Single and combined replacements in a minibinder against anti-sigma B factor antagonist

The target is the anti-sigma B factor antagonist from Pseudidiomarina aestuarii, possibly one domain of it.
Target sequence: MAATATWSPQEDATVIALSGPLDRNSVPALWQERAKWLAGEGDLTLHLADVEKVDSAGVALLIQAQKILKQQRRTLKLQQANRQLRAIVEVSGVADLLNFND
Starting minibinder, 87 residues: MKIKFSKDEKELLYEMLRIFGLLLEPYMKNKGKSKISKKVLKKFYEEYRFFEKILKKYEGKDEIDESVINSMFNLEDEFLRLVLRDN

Predicted complex (target, then binder):
Amino acid sequence: MAATATWSPQEDATVIALSGPLDRNSVPALWQERAKWLAGEGDLTLHLADVEKVDSAGVALLIQAQKILKQQRRTLKLQQANRQLRAIVEVSGVADLLNFND
Amino acid sequence: MKIKFSKDEKELLYEMLRIFGLLLEPYMKNKGKSKISKKVLKKFYEEYRFFEKILKKYEGKDEIDESVINSMFNLEDEFLRLVLRDN
Repeated sequence: MAATATWSPQEDATVIALSGPLDRNSVPALWQERAKWLAGEGDLTLHLADVEKVDSAGVALLIQAQKILKQQRRTLKLQQANRQLRAIVEVSGVADLLNFND
Repeated sequence: MKIKFSKDEKELLYEMLRIFGLLLEPYMKNKGKSKISKKVLKKFYEEYRFFEKILKKYEGKDEIDESVINSMFNLEDEFLRLVLRDN
């Protein structure tokens, strides 16, 4: 059984913590629940401190989440991205599509 | 075995492939101080192009062979290990 990703609301209503892998095995299920973790008004912060393995599926999920929020005139902010996520974003040149806010 | 994709899921899959190509591009230009040999990079690029052509054949279909998806991501996993060692 592949490890799953989870999301949890935080005491700050504008913050959702993601935990576990953000990879090809975990992203489809997390994406299917996007209406729940993207819900609300105003800017959303994803706290990524507990995110583990990341691949291009994880980056694609974040880019598409940003597009959804932008259409709603909201901004996605990313906190505590790990080294693997940052490396993929820097090497692939998609950093301008994301907002890293440590 | 074949995996069925919704329109939104297919869009996500193709975005993933695009990002993999974008990971390869700087190394293929050989502009940095990468320790990955050009011969190894050429092999990864040729295999990426092979998967790109295969996935194009599925463009109008709702189902994609699971083995194609798995093989593509296994290739990306191997490349990401080299990228992380290099950075």
Everything below is computed, not measured: a model predicted each interface, and the changes in binding are its estimates from those predicted structures.

The first variant carried leucine 22 to histidine and leucine 80 to glutamine. In the starting design, the first reference, Leu22 on the binder's helix 1 rested against the target's Ser92, and Leu80 on helix 3 lay against the target's Asp55 and Ile88. The pair was predicted to be strongly deleterious, so the reference stayed as it was. The model could not place the variant's interface with confidence, so there are no new contacts to read. A likely reason is that both replacements put polar groups where greasy side chains had been.

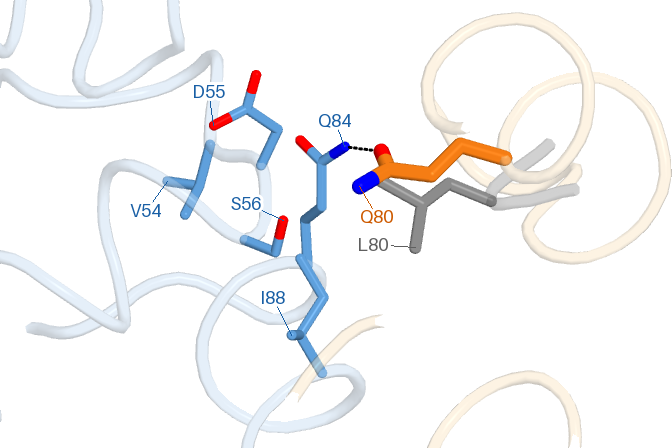
Close-up of leucine 80 to glutamine, with the old side chain in gray, the new one in orange and the target's Val54, Asp55, Ser56, Gln84 and Ile88 in blue. These views use one predicted model apiece and draw its polar contacts as dashes; the description keeps to bonds found in a majority of the models.

Next came aspartate 8 to glycine with methionine 16 to phenylalanine, both on helix 1. Asp8 had formed a salt bridge with the target's Arg34. Met16 had sat against Ser56 and Ala57 of the target, with its backbone hydrogen-bonded to Ser56. Predicted affinity rose by a large margin, and this variant became the reference. Phe16 still covered Ser56 and Ala57, though the backbone hydrogen bond was gone, while Gly8 made a backbone hydrogen bond to Trp31. Nearby, Leu12 now reached Leu61, and Glu15 gained Ile63 and a hydrogen bond to Gln64. The broad aromatic ring may suit this surface better than methionine, but the two replacements were not separated.

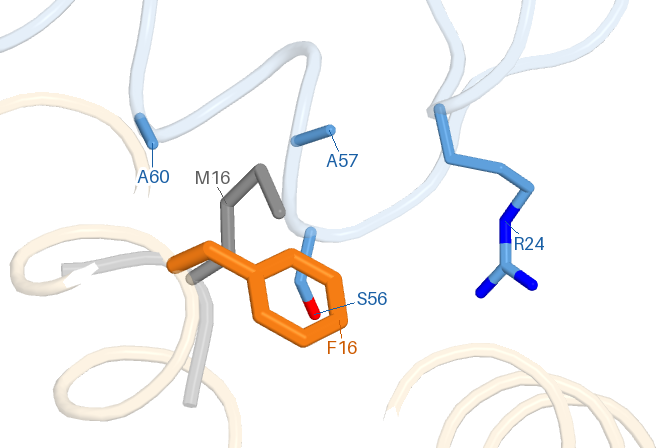
Close-up of methionine 16 to phenylalanine, with the target's Arg24, Ser56, Ala57 and Ala60.

The following variant combined isoleucine 19 to valine (helix 1) with glutamate 76 to aspartate (helix 3). Ile19 had nestled among the target's Ser56, Val59, Ile63 and Val94. Glu76 had paired with Arg24 and hydrogen-bonded to both the side chain and backbone of Ser56, despite lying near the like-charged Asp55. The variant was predicted to be plainly deleterious and was dropped. Val19 kept Ser56 and Val59, and touched Ala60 instead of Ile63 and Val94. Asp76 kept its Ser56 bonds but lost the salt bridge to Arg24, and the binder's Asp77 lost its own to Lys53. The shorter reach of aspartate may explain part of the loss.

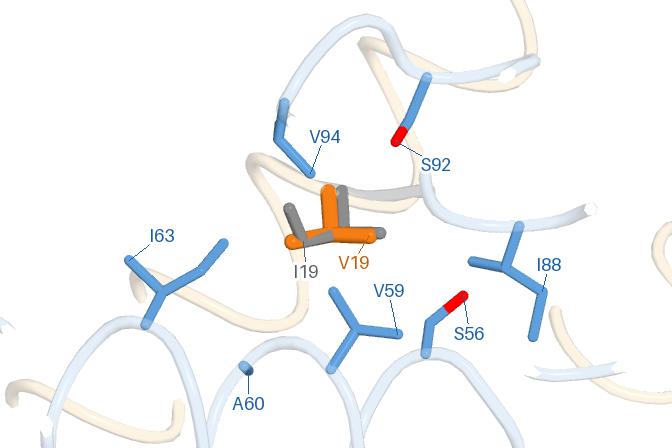
Close-up of isoleucine 19 to valine, with the target's Ser56, Val59, Ala60, Ile63, Ile88, Ser92 and Val94.

Another variant made two helix 1 replacements, glycine 8 to lysine and leucine 23 to glutamate. Gly8 offered its backbone hydrogen bond to Trp31, and Leu23 was buried against the target's Ile88, Val91 and Ser92. Predicted affinity fell sharply, and the reference was kept. No reliable arrangement of the interface came out of the model. The likeliest problem is the negative charge at position 23, facing the hydrophobic Ile88 and Val91, though the lysine may have contributed.

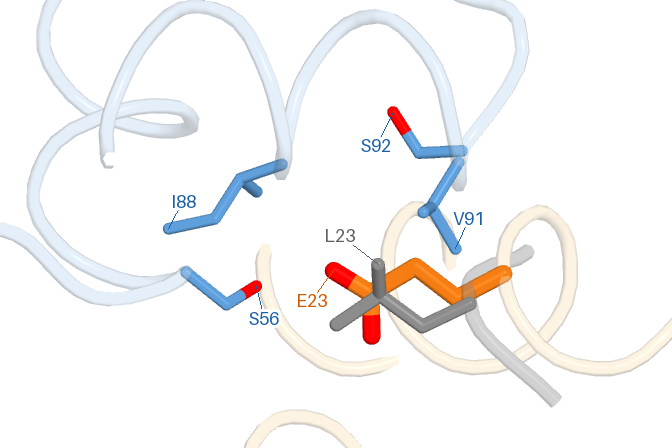
Close-up of leucine 23 to glutamate, with the target's Ser56, Ile88, Val91 and Ser92.

Four gentler replacements were then combined: leucine 23 to methionine on helix 1, and glutamate 76 to glutamine, leucine 80 to isoleucine and leucine 84 to isoleucine on helix 3. Leu23 touched Ile88, Val91 and Ser92; Glu76 engaged Arg24 and Ser56; Leu80 met Asp55 and Ile88; Leu84 lay on Gln84. The set was predicted to be strongly deleterious and was not carried forward. Its binding mode was left uncertain. Glutamine cannot form the charge pair with Arg24, which may matter, but nothing here shows which replacement did the damage.

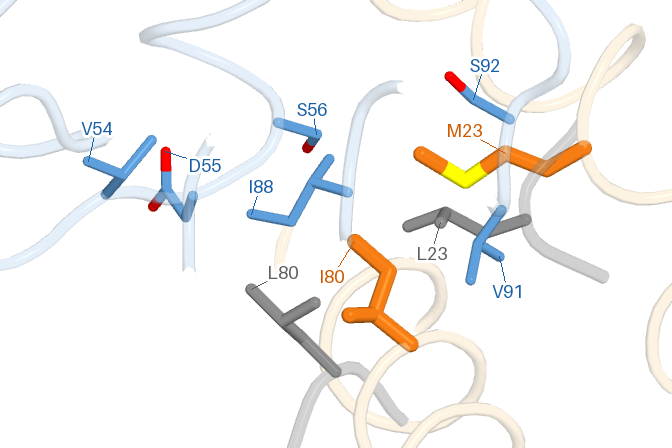
Close-up of leucine 23 to methionine and leucine 80 to isoleucine, with the target's Val54, Asp55, Ser56, Ile88, Val91 and Ser92.

Glutamate 9 to threonine, on helix 1, was tried with aspartate 77 to glutamate, on helix 3. Glu9 had held a hydrogen bond to the target's Gln32, and Asp77 a salt bridge with Lys53. This too was predicted to be strongly deleterious, leaving the reference unchanged. The model gave no dependable view of the new contacts. Since glutamate 77 keeps the negative charge, the shorter threonine's poorer reach toward Gln32 is a tempting explanation, but only a tentative one.

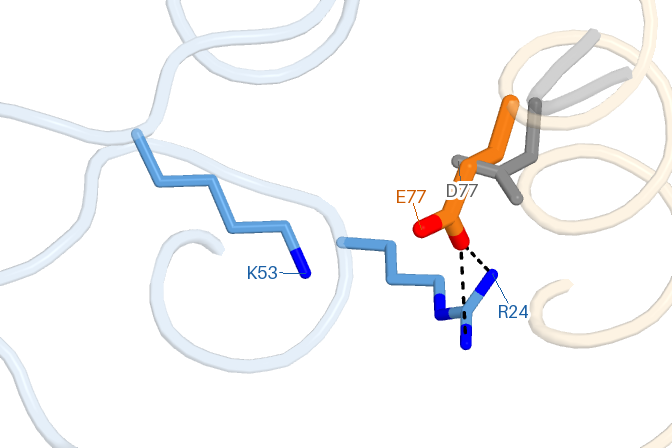
Close-up of aspartate 77 to glutamate, with the target's Arg24 and Lys53.

The next variant paired phenylalanine 16 to glutamate with leucine 23 to isoleucine. Phe16 covered Ser56 and Ala57, while Leu23 filled the space by Ile88, Val91 and Ser92. Predicted affinity dropped by a large amount, and the variant was set aside. Glu16 did gain a salt bridge with Arg24 and still touched Ser56 and Ala57, but Ile23 lost Ile88. Elsewhere, Glu15 let go of Ile63, Pro26 of Val91, and Glu76 of the Ser56 backbone, while the binder's Arg18 came close to the like-charged Lys67. The new salt bridge apparently did not make up for the lost hydrophobic contact.

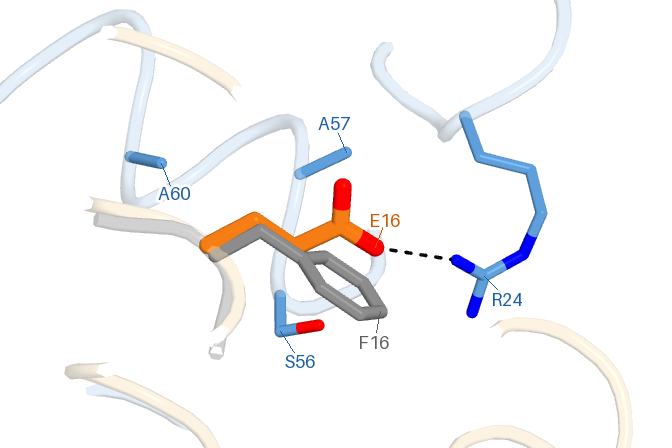
Close-up of phenylalanine 16 to glutamate, with the target's Arg24, Ser56, Ala57 and Ala60.

Glutamate 9 to glutamine came together with asparagine 74 to leucine on helix 3. Glu9 held Gln32 by a hydrogen bond, while Asn74 had only slight contact with Arg24. The variant was predicted to be deleterious, by a plain rather than a large margin, and the reference stood. Gln9 lost the bond to Gln32 and merely grazed Trp31, and Leu74 had no lasting contact with the target. The missing hydrogen bond is the likeliest cause.

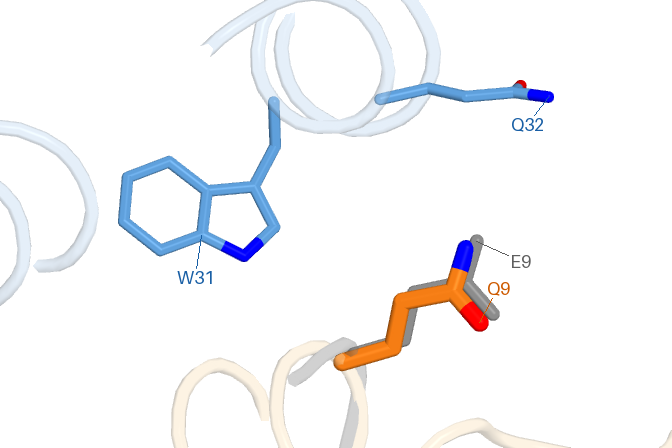
Close-up of glutamate 9 to glutamine, with the target's Trp31 and Gln32.

Four replacements followed: glutamate 15 to threonine, leucine 22 to glycine, lysine 33 to leucine and asparagine 74 to aspartate. Glu15 touched Ala60, Ile63 and Gln64 and hydrogen-bonded to the last; Leu22 met Ser92; Lys33, in a loop, touched nothing; Asn74 was marginal near Arg24. The combination was predicted to be strongly deleterious and was rejected. Thr15 kept the bond to Gln64 and its contacts with Ala60 and Ile63, and Asp74 formed a salt bridge with Arg24. However, Gly22 made only faint contact with Val91 and Ser92, and contacts by Glu9, Pro26 and Glu76 were lost. Glycine's missing side chain is a reasonable suspect.

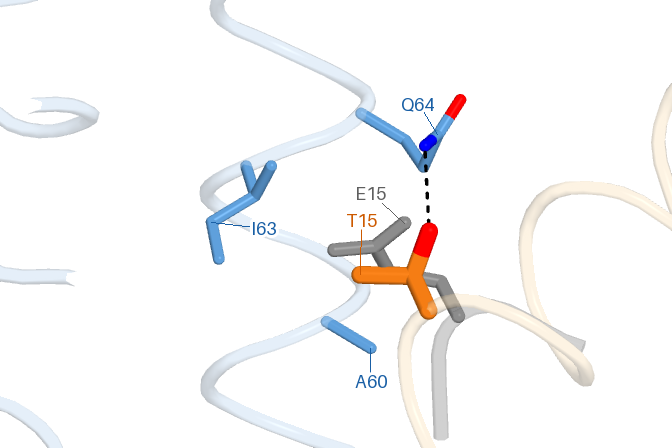
Close-up of glutamate 15 to threonine, with the target's Ala60, Ile63 and Gln64.

Then came leucine 22 to glutamine, proline 26 to valine, tyrosine 27 to valine and leucine 84 to glutamine. The first three sit on helix 1, where Leu22 touched Ser92, Pro26 lay on Val91 and Tyr27 only skimmed Val91; Leu84, on helix 3, covered Gln84. Predicted affinity again fell heavily, so the reference was retained. The predicted interface was too uncertain to interpret. Replacing two leucines with polar glutamines probably cost hydrophobic contact, though the valines cannot be excluded.

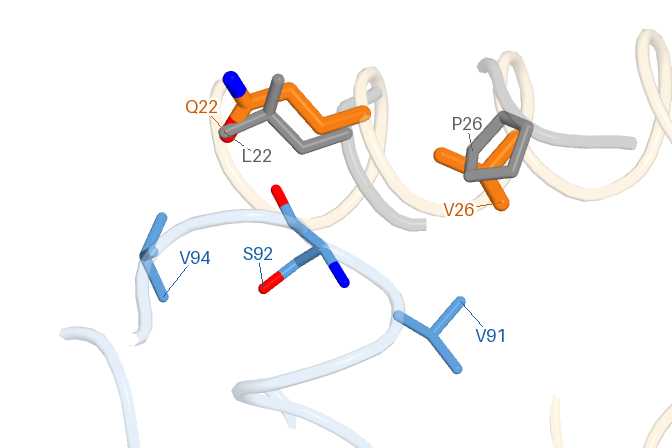
Close-up of leucine 22 to glutamine and proline 26 to valine, with the target's Val91, Ser92 and Val94.

A further variant held leucine 12 to valine, glutamate 15 to valine, proline 26 to leucine and phenylalanine 73 to tryptophan. Leu12 was among the busiest residues, touching Val27, Trp31, Ala60, Leu61 and Gln64. Glu15 met Ala60, Ile63 and Gln64; Pro26 met Val91; Phe73, on helix 3, lay on Arg24 and hydrogen-bonded to it through its backbone. The outcome was predicted to be strongly deleterious, and nothing was carried forward. The model had no trustworthy placement to offer. Valine 12 may be too small to span what leucine did, but four replacements at once leave that open.

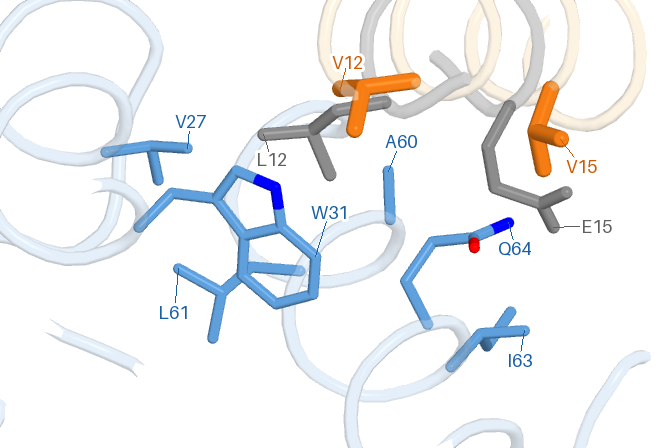
Close-up of leucine 12 to valine and glutamate 15 to valine, laid onto the earlier design's pose, with the target's Val27, Trp31, Ala60, Leu61, Ile63 and Gln64.

Leucine 12 to phenylalanine was next, alongside leucine 80 to isoleucine. The old residues were the same Leu12, set among Val27, Trp31, Ala60, Leu61 and Gln64, and Leu80 against Asp55 and Ile88. Together they were predicted to be strongly deleterious, and the reference did not move. Again the contacts could not be assigned with confidence. The larger phenylalanine may not fit where leucine did, but isoleucine 80 shares the suspicion.

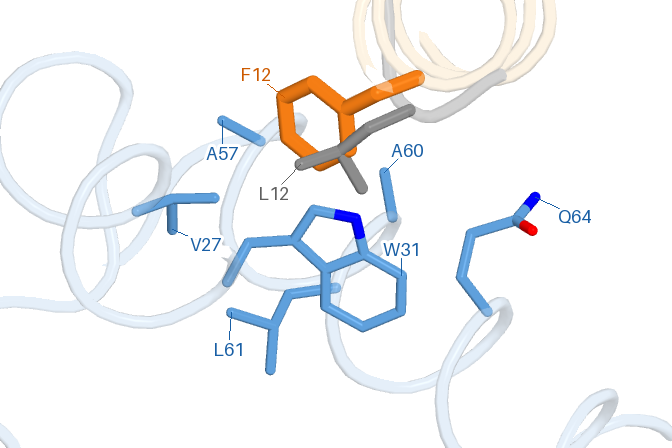
Close-up of leucine 12 to phenylalanine, with the target's Val27, Trp31, Ala57, Ala60, Leu61 and Gln64.

The next set was isoleucine 19 to tyrosine, leucine 23 to methionine, aspartate 77 to isoleucine and leucine 84 to glutamate. Ile19 contacted Ser56, Val59, Ile63 and Val94; Leu23 contacted Ile88, Val91 and Ser92; Asp77 was bridged to Lys53; Leu84 rested on Gln84. Predicted affinity fell far below the reference, which was kept. No clear interface emerged. Tyrosine's bulk in place of isoleucine is one plausible cause among several.

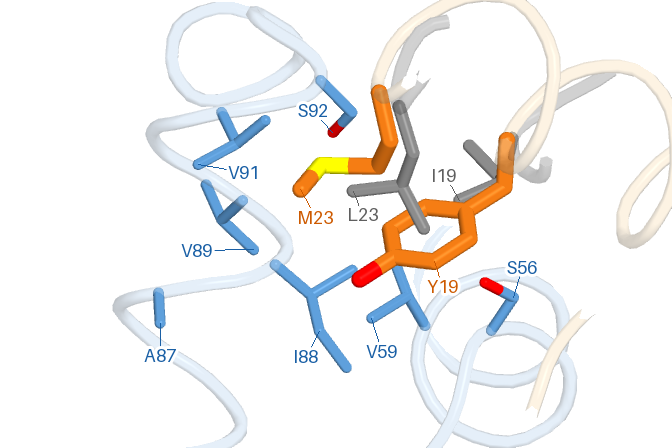
Close-up of isoleucine 19 to tyrosine and leucine 23 to methionine, laid onto the earlier design's pose, with the target's Ser56, Val59, Ala87, Ile88, Val89, Val91 and Ser92.

Another four-part variant combined methionine 1 to asparagine, glutamate 15 to threonine, isoleucine 19 to valine and aspartate 77 to serine. Met1, in a loop, touched nothing. Glu15 engaged Ala60, Ile63 and Gln64, Ile19 engaged Ser56, Val59, Ile63 and Val94, and Asp77 bridged to Lys53. This was predicted to be beneficial, by a plain margin, and it became the new reference. Thr15 kept all of Glu15's contacts, including the hydrogen bond to Gln64. Val19 kept only Ser56 and Val59, and neither Asn1 nor Ser77 had steady contact. The contacts, fewer than before, do not explain the gain, and it cannot be assigned to any one replacement.

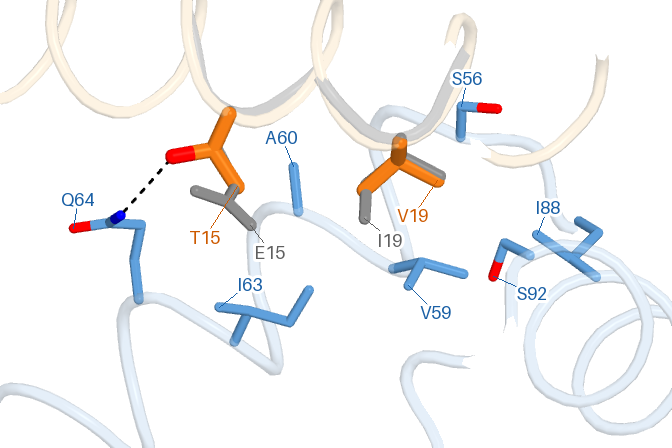
Close-up of isoleucine 19 to valine and glutamate 15 to threonine, with the target's Ser56, Val59, Ala60, Ile63, Gln64, Ile88 and Ser92.

On this reference, phenylalanine 16 to glutamate was combined with glutamate 76 to leucine. Phe16 covered Ser56 and Ala57; Glu76 hydrogen-bonded to the side chain and backbone of Ser56, with Asp55 close by. The pair was predicted to be strongly deleterious and was discarded. The model settled on no convincing interface. Leucine cannot make Glu76's side-chain hydrogen bonds, which offers one likely reason; the loss of the aromatic ring at 16 is another candidate.

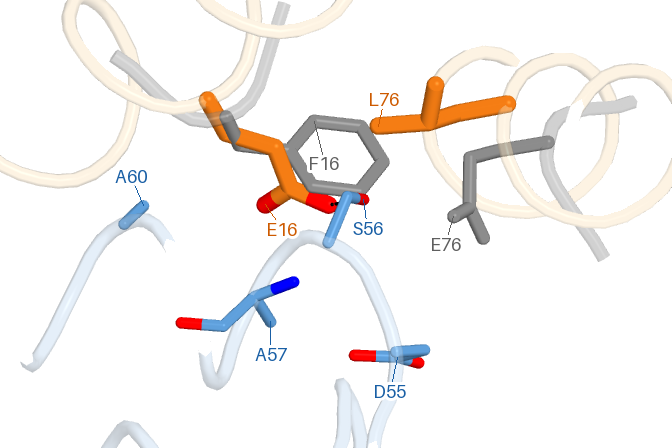
Close-up of phenylalanine 16 to glutamate and glutamate 76 to leucine, with the target's Asp55, Ser56, Ala57 and Ala60.

The last variant joined glutamate 76 to aspartate and leucine 80 to isoleucine, both on helix 3. Glu76 had the same bonds to Ser56, and Leu80 touched Asp55 and Ile88. Predicted affinity fell by a large margin, so the reference held. Yet Asp76 and Ile80 kept every contact of the residues they replaced. Asn87 even added a backbone hydrogen bond to Arg83, while Glu9 lost its bond to Gln32. That one loss hardly accounts for so large a drop, and the contacts leave it mostly unexplained.

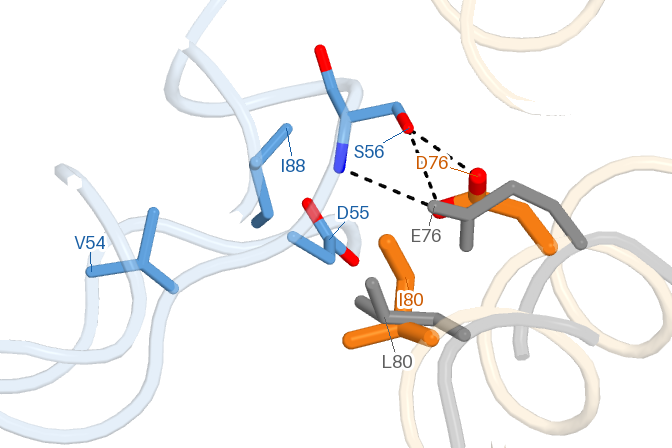
Close-up of glutamate 76 to aspartate and leucine 80 to isoleucine, with the target's Val54, Asp55, Ser56 and Ile88.

The overall best was therefore the variant with asparagine 1, threonine 15, valine 19 and serine 77, built on glycine 8 and phenylalanine 16. It was predicted to bind far better than the starting design.
Final sequence: NKIKFSKGEKELLYTFLRVFGLLLEPYMKNKGKSKISKKVLKKFYEEYRFFEKILKKYEGKDEIDESVINSMFNLESEFLRLVLRDN

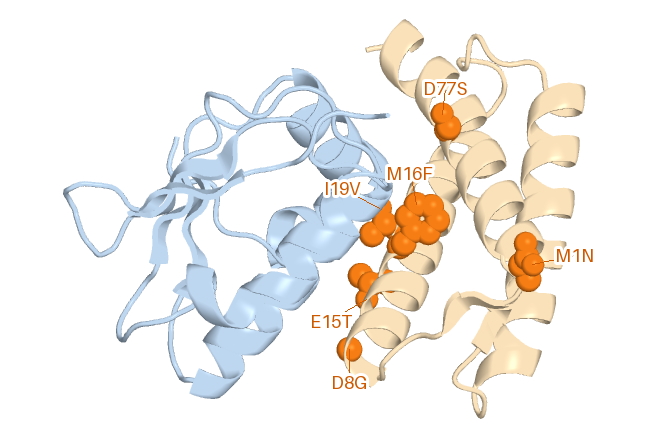
The whole final complex, with the target in pale blue, the binder in pale orange and the side chains that differ from the start as orange spheres.

What the predictions favor for this target is a mostly hydrophobic face on helix 1, supported by helix 3. Leu12 covers Trp31, Ala60, Leu61 and Gln64, and both a smaller and a larger side chain there appeared only in losing variants. Phe16 suits Ser56 and Ala57; glutamate there lost twice, each time in company. Leu22 and Leu23 serve Ser92 and the Ile88 and Val91 patch. Polar residues or glycine at 22, and glutamate, methionine or isoleucine at 23, all coincided with large losses. On helix 3, Leu80 and Leu84 are best left as leucine, even though the isoleucine result at 80 is poorly explained.

A few polar contacts also seem worth keeping: Glu9 to Gln32, and Glu76 to Ser56. Every replacement tried at either position came with a predicted loss, including aspartate at 76. Position 15 needs a side chain that can hydrogen-bond to Gln64, and threonine is compatible with that. Valine is tolerated at 19, and the salt bridge from position 77 looks dispensable, since serine was part of the best design. The main things to avoid are charged or polar groups in the hydrophobic face, and the assumption that a swap between similar side chains is safe. Most replacements were tested in combination, so these are leanings to test one at a time, not settled rules.